The target was an ArsR family transcriptional regulator from Pseudomonadota, or possibly one domain of it: MTNGPDIASIAALIADPARALMLNALMAGRALSAGELAGIAGIAPSTASSHLARLSAGGLVAMRQQGRHRYFEISGSAAVELLESLMRFSTVTLPRLGPRDADLREARLCYNHLAGRAGVALYDGLIARGALCPGHDGPELTETGRAFVQTLGIDLSAKTFKRPPICRSCLDWSERRSHLGGALGRALWEAIATKRWARQCGDSRVVRFTPEGQRRFAQLLAPKTSMQGGKSGQKPRLPA

The starting design was a 72-residue minibinder: MPEFTFEDFLRSPQGRRFQRQLRDLQREAEANGEPTELVLAFAAIEGRNMQRDAQYEFLDELDQEPSGFPFL

This is the structural model for those sequences.
Amino acid sequence: MTNGPDIASIAALIADPARALMLNALMAGRALSAGELAGIAGIAPSTASSHLARLSAGGLVAMRQQGRHRYFEISGSAAVELLESLMRFSTVTLPRLGPRDADLREARLCYNHLAGRAGVALYDGLIARGALCPGHDGPELTETGRAFVQTLGIDLSAKTFKRPPICRSCLDWSERRSHLGGALGRALWEAIATKRWARQCGDSRVVRFTPEGQRRFAQLLAPKTSMQGGKSGQKPRLPA
Amino acid sequence: MPEFTFEDFLRSPQGRRFQRQLRDLQREAEANGEPTELVLAFAAIEGRNMQRDAQYEFLDELDQEPSGFPFL
């Protein structure tokens, strides 16, 4: 037993092709039996049981018993986050990642925050204008960013902003880039909807911008160094 | 702290819709010869993001009077 982190041991747990297939299957969120996982990984049941015991001992999966049946699931949020981070670094190109519907890929609600190309554009735009910056535990709202979002009518003193994380980097599975979750992501979507720049379409997760809304959205995300002529910089400066 | 698990999310109306979308995606991936479990793992990233947002709403509901928006 080691007294500190042992990334080699965790990496070895994940590196086995059969265990990787099992972990991918469990990421979908449904608890699966050893037999189901054996089938998915193309291995014998006894081999699957051995792999699952190793994954359990390593803290990546948990066993849950319901009646006379045993099921396995990802052990918790830390393990999910680890696997998501590895998938963020994946170089595998899948030609059809993301929803098949072009409207969903363009703009959708994940749950209550903007996703798709528009969601990525929002995230990238906030970074570009200095409103967000990278942080140890994800993106952080800067002082400039706090002032900026308040101009949109977002009340940062509200109770919902006291619970971390206020800003969350969420991997967009269609763009394979980040969009903004957390309390701020929700608040930004609500601001866009309140301004009627965009709306959620009926029973769908599709978000549709109006032409004016798209222009406003694009202007909102322009870097703060956009051409607002500096009065001092535009005057003649001829020395005497 | 009260927990709103991924299993709790999957029982919600949004979670049930997400699960139908996953089943449709699975069928399409199989029909196209794609690596189905990997495709579903990427799609599950969105489901986990949705659950994290639902957890925030659940906790907000507990900090207020329990009315109007039950997830459980």

The binder laid its third helix across a site of mixed chemistry. Near the start of that helix, Phe42 and Ile45 met a hydrophobic target patch that included Met87, Leu97 and Leu171. Further along, the binder's Glu46, Asp53, Asp60 and Asp63 paired with target arginines. The target's aromatic Tyr111 and Trp173 touched both this helix and helix 2.

Every structure here was computed, and each reported effect rests on a prediction model's assessment of the interface, not on a measurement.

## Round 1: L38E and E57Q

Together, L38E and E57Q likely favored complex formation, as modelled against the starting design. In helix 3, Glu38 rested on target Leu94 just as the leucine had. Binder Glu57 had hydrogen-bonded to target Tyr111 and formed a salt bridge with target Arg186, whereas neutral Gln57 only grazed them. The hydrogen bond from binder Glu46 to target Trp173 also disappeared. These contacts did not explain the gain, and neither mutation could be credited alone. The double mutant became the current lead.

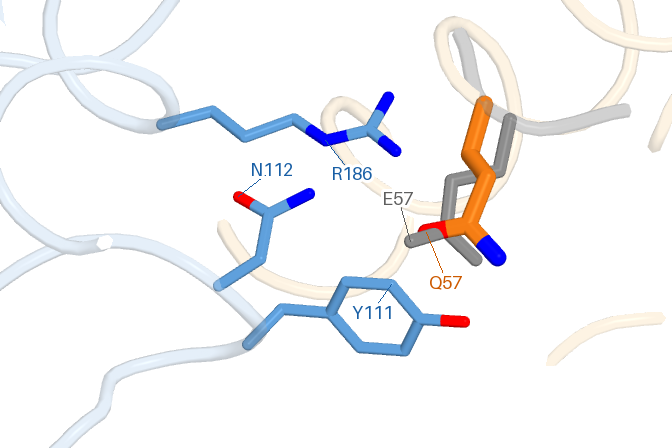
E57Q, with the old side chain in gray, the new one in orange, and target Tyr111, Asn112 and Arg186 in blue. Each close-up shows one of several predicted models, with close polar atoms joined by dashes; the text counts only contacts that most of the models share.

## Round 2: V39D

Per the model, V39D probably impaired recognition of the target severely. Val39, in helix 3, had only brushed target Leu94 and Arg100, yet the aspartate variant could not be placed reliably. The valine may have supported the binder's own hydrophobic packing, where burying a charge would be costly. The current lead was kept.

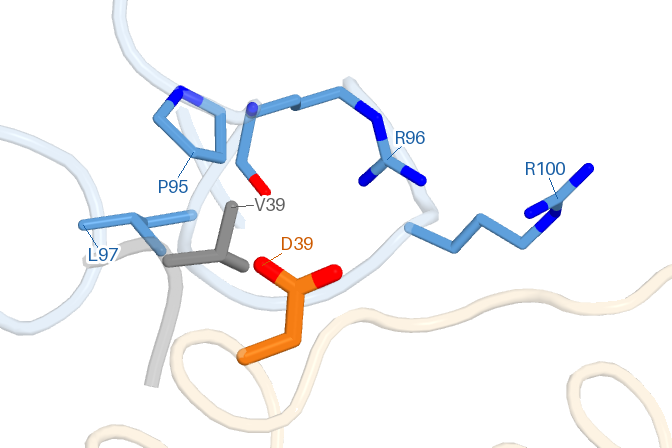
V39D beside target Pro95, Arg96, Leu97 and Arg100.

## Round 3: T36S

Predicted engagement of the target by the T36S variant waned sharply. Thr36, in the loop before helix 3, had made no lasting target contact, and the variant had no dependable binding arrangement. Serine keeps the hydroxyl but lacks a methyl group, which perhaps helped to seat the start of the helix. Threonine stayed.

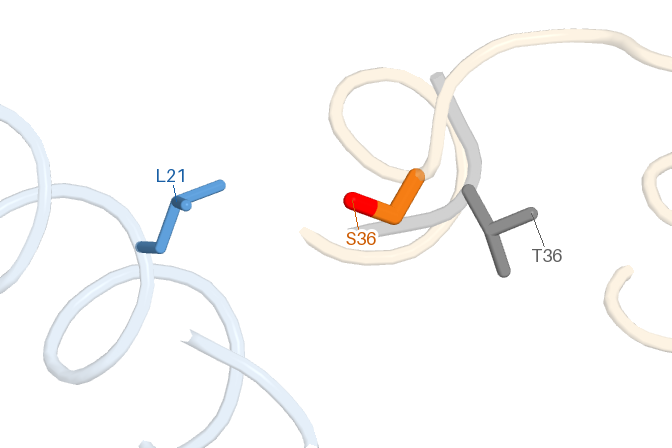
T36S near target Leu21, with the variant laid onto the earlier design's pose.

## Round 4: E37A and A43P

E37A with A43P was predicted to disfavor complex formation. In helix 3, Glu37 had leaned on target Ile40, while Ala37 met target Leu21. Pro43 kept the alanine's contact with target Trp173. Binder Phe42 traded target Met87 for Leu171 and Trp173, and binder Asn49 lost its hydrogen bond to the target's Leu171 backbone. Proline lacks the amide hydrogen that a helix relies on and may have distorted this one, but either mutation could have been responsible. Both were dropped.

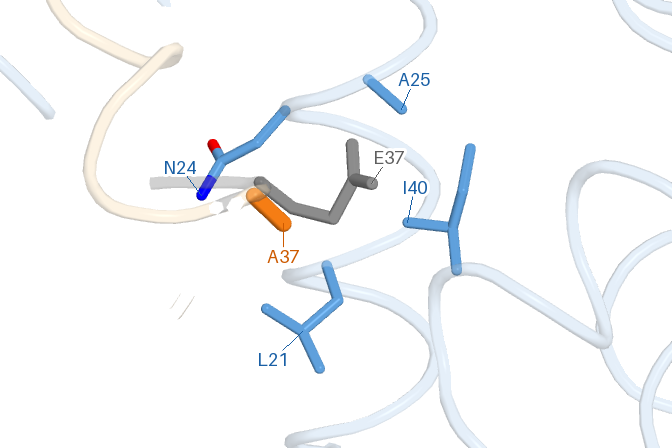
E37A among target Leu21, Asn24, Ala25 and Ile40.

## Round 5: F9D and R52A

Per the model, F9D with R52A probably impaired recognition. Phe9 in helix 1 had lain against target Tyr111, a contact that aspartate did not maintain. Arg52 in helix 3 had formed a salt bridge with target Glu84, which alanine could not supply. The binder shifted, bringing helix 2 residues Arg17, Phe18 and Gln21 onto target Tyr111. Losing either the aromatic contact or the charge pair might have caused the decline, and the lead was unchanged.

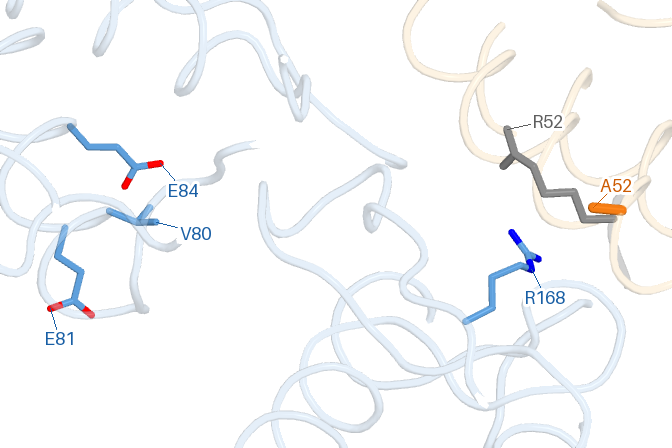
R52A with target Val80, Glu81, Glu84 and Arg168.

## Round 6: R48M

Modelled engagement by the R48M variant fell steeply. Arg48 in helix 3 had hydrogen-bonded to the backbone of target Met27 and rested against target Val80. Methionine, whose side chain cannot donate that bond, merely skimmed target Leu32 and Ile40 as the binder moved. The arginine's polar tip therefore seemed to hold the helix in register, and it was retained.

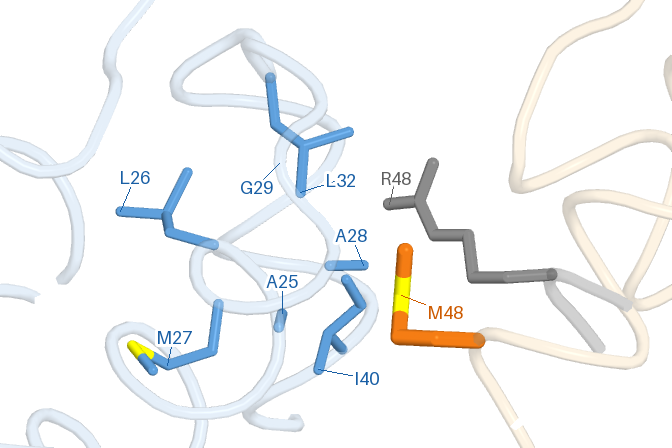
R48M near target Met27, Ala28, Leu32 and Ile40.

## Round 7: L25F and E28L

L25F with E28L was predicted to disfavor complex formation strongly. In helix 2, Leu25 had touched target Arg100 and Trp173, and Glu28 had formed a salt bridge with that arginine. The variant gave no trustworthy complex. A bulkier ring may have crowded the site, and leucine could not keep the charge pair, but these effects were not separated. Neither mutation was kept.

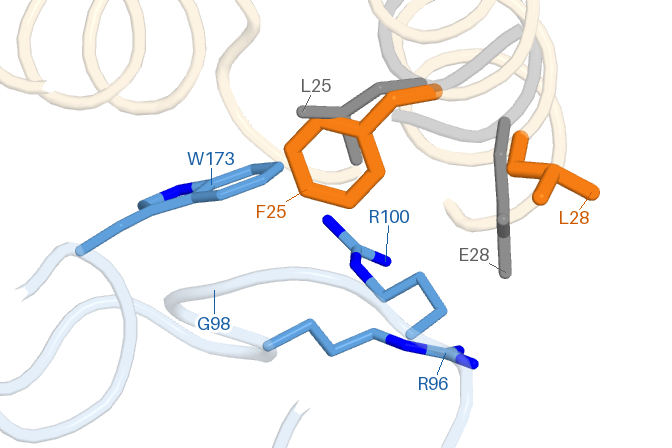
L25F and E28L laid onto the earlier design's pose, near target Arg100 and Trp173.

## Round 8: Q21M

According to the model, Q21M probably caused a large loss of recognition. Gln21 in helix 2 had lain against target Trp173 and hydrogen-bonded to target Arg205. With methionine, the binder's placement became uncertain. Since the side chains are similar in size, the polar amide was plausibly what mattered. Glutamine remained.

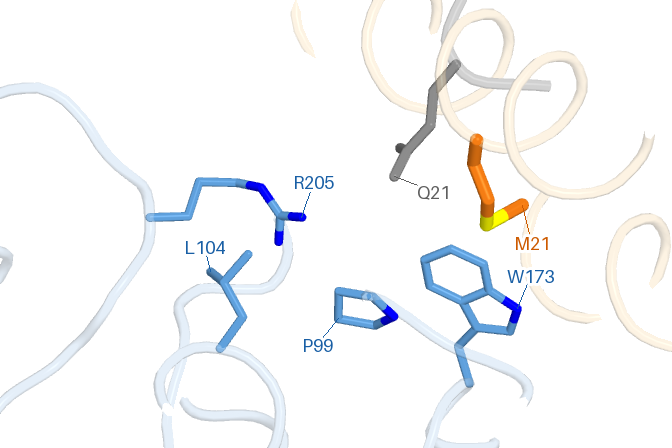
Q21M with target Pro99, Leu104, Trp173 and Arg205.

## Round 9: A43T

Predicted engagement of the target by the A43T variant intensified. Ala43 in helix 3 had offered only nonpolar contact to target Trp173. Threonine preserved that packing and added a hydrogen bond to the same residue, a likely source of the gain. Around target Tyr111, binder Phe18 and Gln21 took over from Phe9 and Gln14, while binder Phe6 left target Gly29. This variant became the current lead, carrying A43T alongside L38E and E57Q.

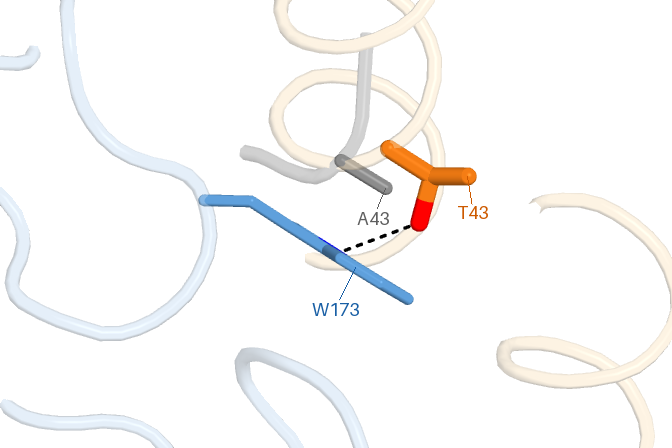
A43T beside target Trp173.

## Round 10: E61D

In the prediction, E61D likely left complex formation about the same. Glu61, late in helix 3, had formed a salt bridge with target Arg186, which the shorter aspartate scarcely reached. That bridge appeared dispensable, perhaps because binder Asp60 also paired with this arginine in the lead. With no clear gain, Glu61 stayed.

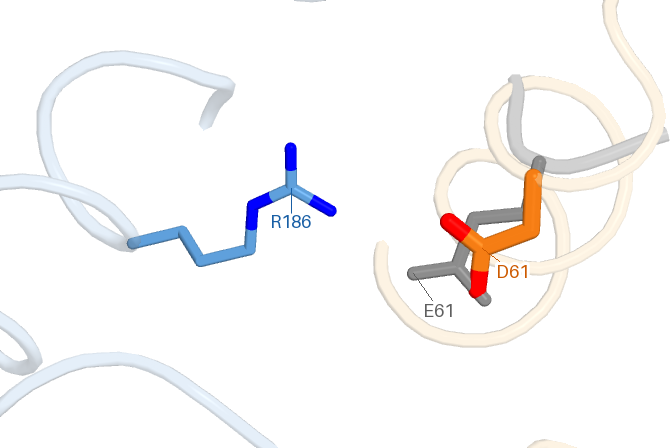
E61D and target Arg186, with the old binder laid onto the new pose.

## Round 11: D24N

Per the model, D24N probably impaired recognition. Asp24 in helix 2 had rested against target Arg205, whereas asparagine hydrogen-bonded to the backbone of target Asp203. Binder Leu25 and Glu28 both lost their packing against target Trp173. The negative charge may have helped to position helix 2 near the arginine even without a salt bridge. The mutation was discarded.

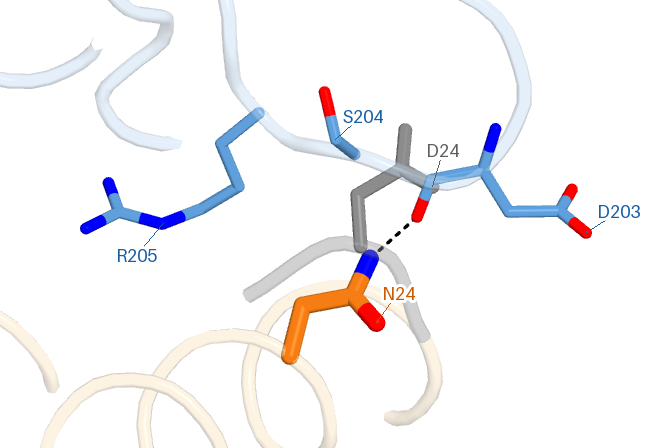
D24N with target Asp203, Ser204 and Arg205.

## Round 12: V39D

Computed engagement waned sharply when V39D was made in the lead carrying Thr43. Binder Val39 had no persistent target contact here, but the variant again lacked a reliable placement. As in round 2, this suggested a role within the binder's own fold, and valine was kept.

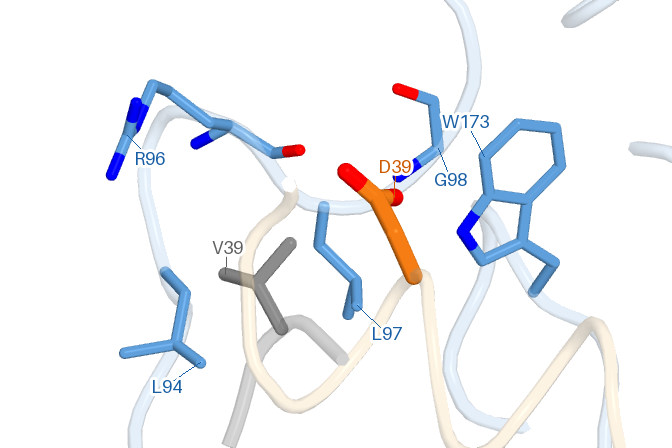
V39D laid onto the earlier design's pose, near target Leu94, Leu97 and Trp173.

## Round 13: E37A

E37A alone was predicted to disfavor complex formation strongly. Binder Glu37 had lain across target Leu21 and Ile40, but in the shifted complex alanine only grazed target Leu94. Because those original partners are hydrophobic, glutamate probably contributed through its length and methylene groups. The decline in round 4 had been milder, but involved a different lead and an accompanying proline. Glu37 remained.

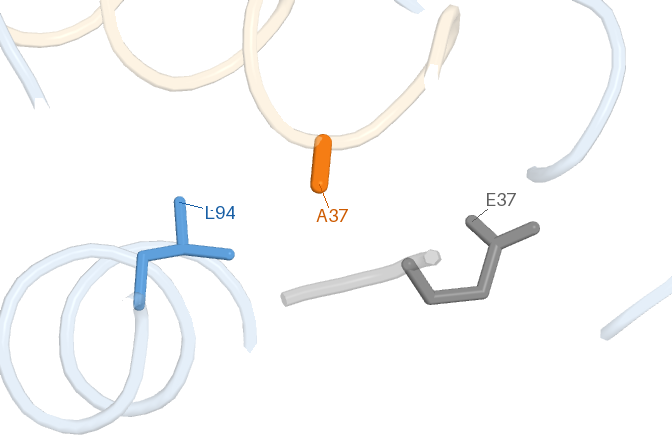
E37A and target Leu94, with the old binder laid onto the new pose.

## Round 14: E3K and V39D

Per the model, E3K with V39D probably impaired recognition severely. Neither Glu3, in the binder's opening loop, nor Val39 in helix 3 had held a stable target contact, and no credible complex emerged. V39D alone had been enough for such a loss, so the effect of the charge reversal stayed unknown. The lead stood.

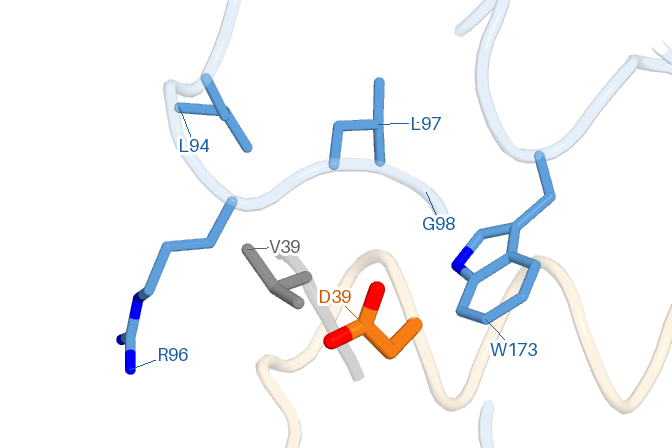
V39D superimposed on the earlier design's pose, beside target Arg96, Leu97 and Gly98.

## Round 15: E34I

Predicted engagement by the E34I variant dropped steeply. Glu34, in the loop between helices 2 and 3, had no regular partner on the target, and the variant's position was unresolved, so contacts offered no explanation. A branched hydrophobic residue may have suited the turn poorly. Glutamate was retained.

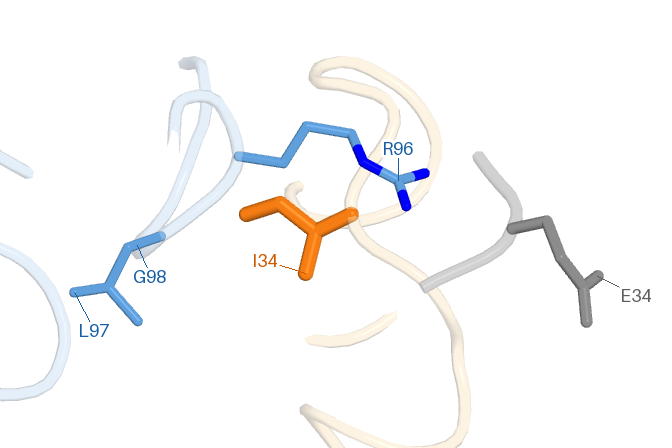
E34I laid onto the earlier design's pose, near target Arg96, Leu97 and Gly98.

## Round 16: Q19E and D24N

As modelled, Q19E with D24N likely disfavored complex formation. In helix 2, position 19 had no steady target partner before or after, while Asn24 kept only a faint touch on target Arg205 and its neighbors. The binder shifted, and its Arg48 lost a salt bridge with target Glu84. D24N alone had given a similar decline, and the new acid at position 19 did not make up for it. Neither was carried forward.

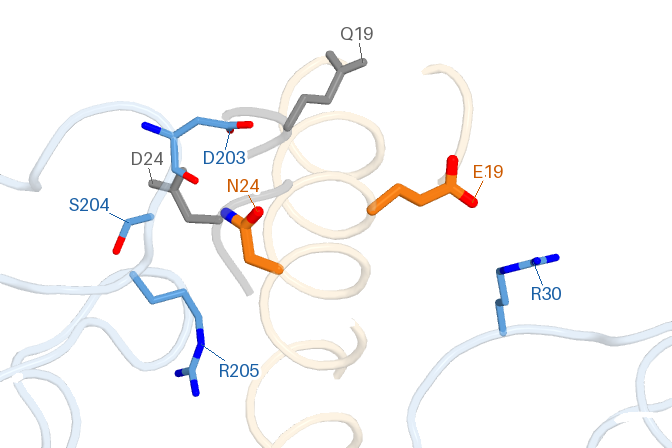
D24N and Q19E with target Arg30, Asp203, Ser204 and Arg205.

## Round 17: A29V and V39D

The model indicated that A29V with V39D probably weakened recognition greatly. Ala29 in helix 2 had been at the edge of contact with target Trp173, and binder Val39 had no consistent target partner. The variant could not be placed with confidence. Since V39D was so disruptive alone, this pairing revealed little about A29V. The lead was unchanged.

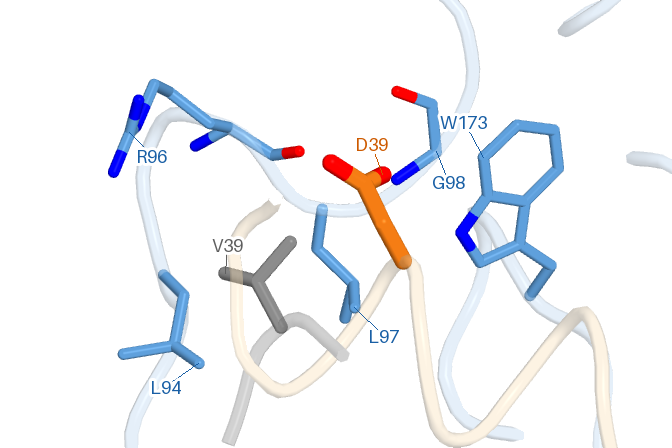
V39D overlaid on the earlier design's pose, with target Leu94, Gly98 and Trp173.

## Round 18: A29V

Modelled engagement by the A29V variant waned sharply. Binder Ala29 had hardly touched target Trp173, yet valine left the complex without a reliable arrangement. Valine is bulkier and less suited to helices than alanine, so it may have disturbed tight packing near the end of helix 2. Alanine stayed.

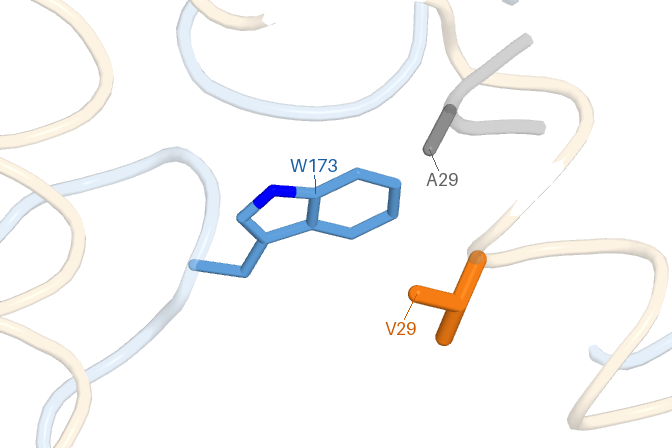
A29V laid onto the earlier design's pose, beside target Trp173.

## The design and its interface

The best design overall was the round 9 lead, which carried L38E, A43T and E57Q and ranked above the start, with a confidently predicted interface: MPEFTFEDFLRSPQGRRFQRQLRDLQREAEANGEPTEEVLAFTAIEGRNMQRDAQYQFLDELDQEPSGFPFL

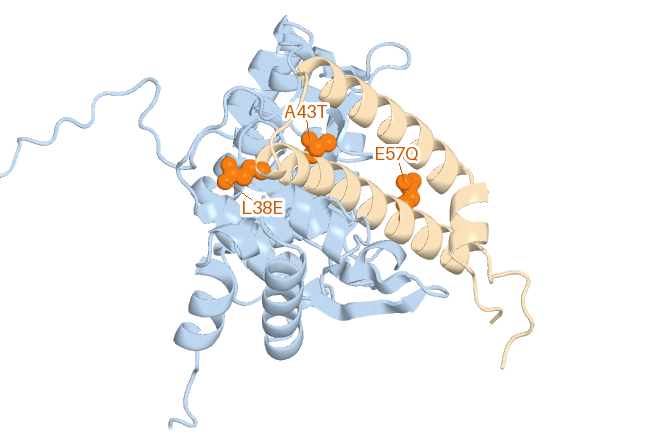
The whole final complex, with the target in pale blue, the binder in pale orange and the side chains that differ from the start as orange spheres.

The predictions favored a long helix that matched the target's changing chemistry. Hydrophobic binder Phe42 and Ile45 covered target Met87 and Leu171. The binder's acidic Glu46, Asp53, Asp60 and Asp63 paired respectively with target Arg108, Arg168, Arg186 and Arg163, while its Arg48 and Arg52 met target Glu84. Binder Gln57 hydrogen-bonded to target Tyr111 and Asn112. Most of these positions were never mutated, so their roles were inferred from the modelled structure.

Single mutations gave firmer guidance. On helix 3, the predictions favored a long side chain such as Glu37 against target Leu21 and Ile40, a small hydrogen-bonding Thr43 at target Trp173, and Arg48 reaching the backbone of target Met27. On helix 2, they favored polar Gln21 and acidic Asp24 beside target Arg205. Binder position 61 accepted either acid.

The predictions argued against removing those polar groups, and also against aspartate at binder position 39, valine at 29, isoleucine at 34 and serine at 36. Although they made little or no contact with the target, the binder's Val39, Ala29, Glu34 and Thr36 were favored as they stood, probably because they held the contacting helices in place.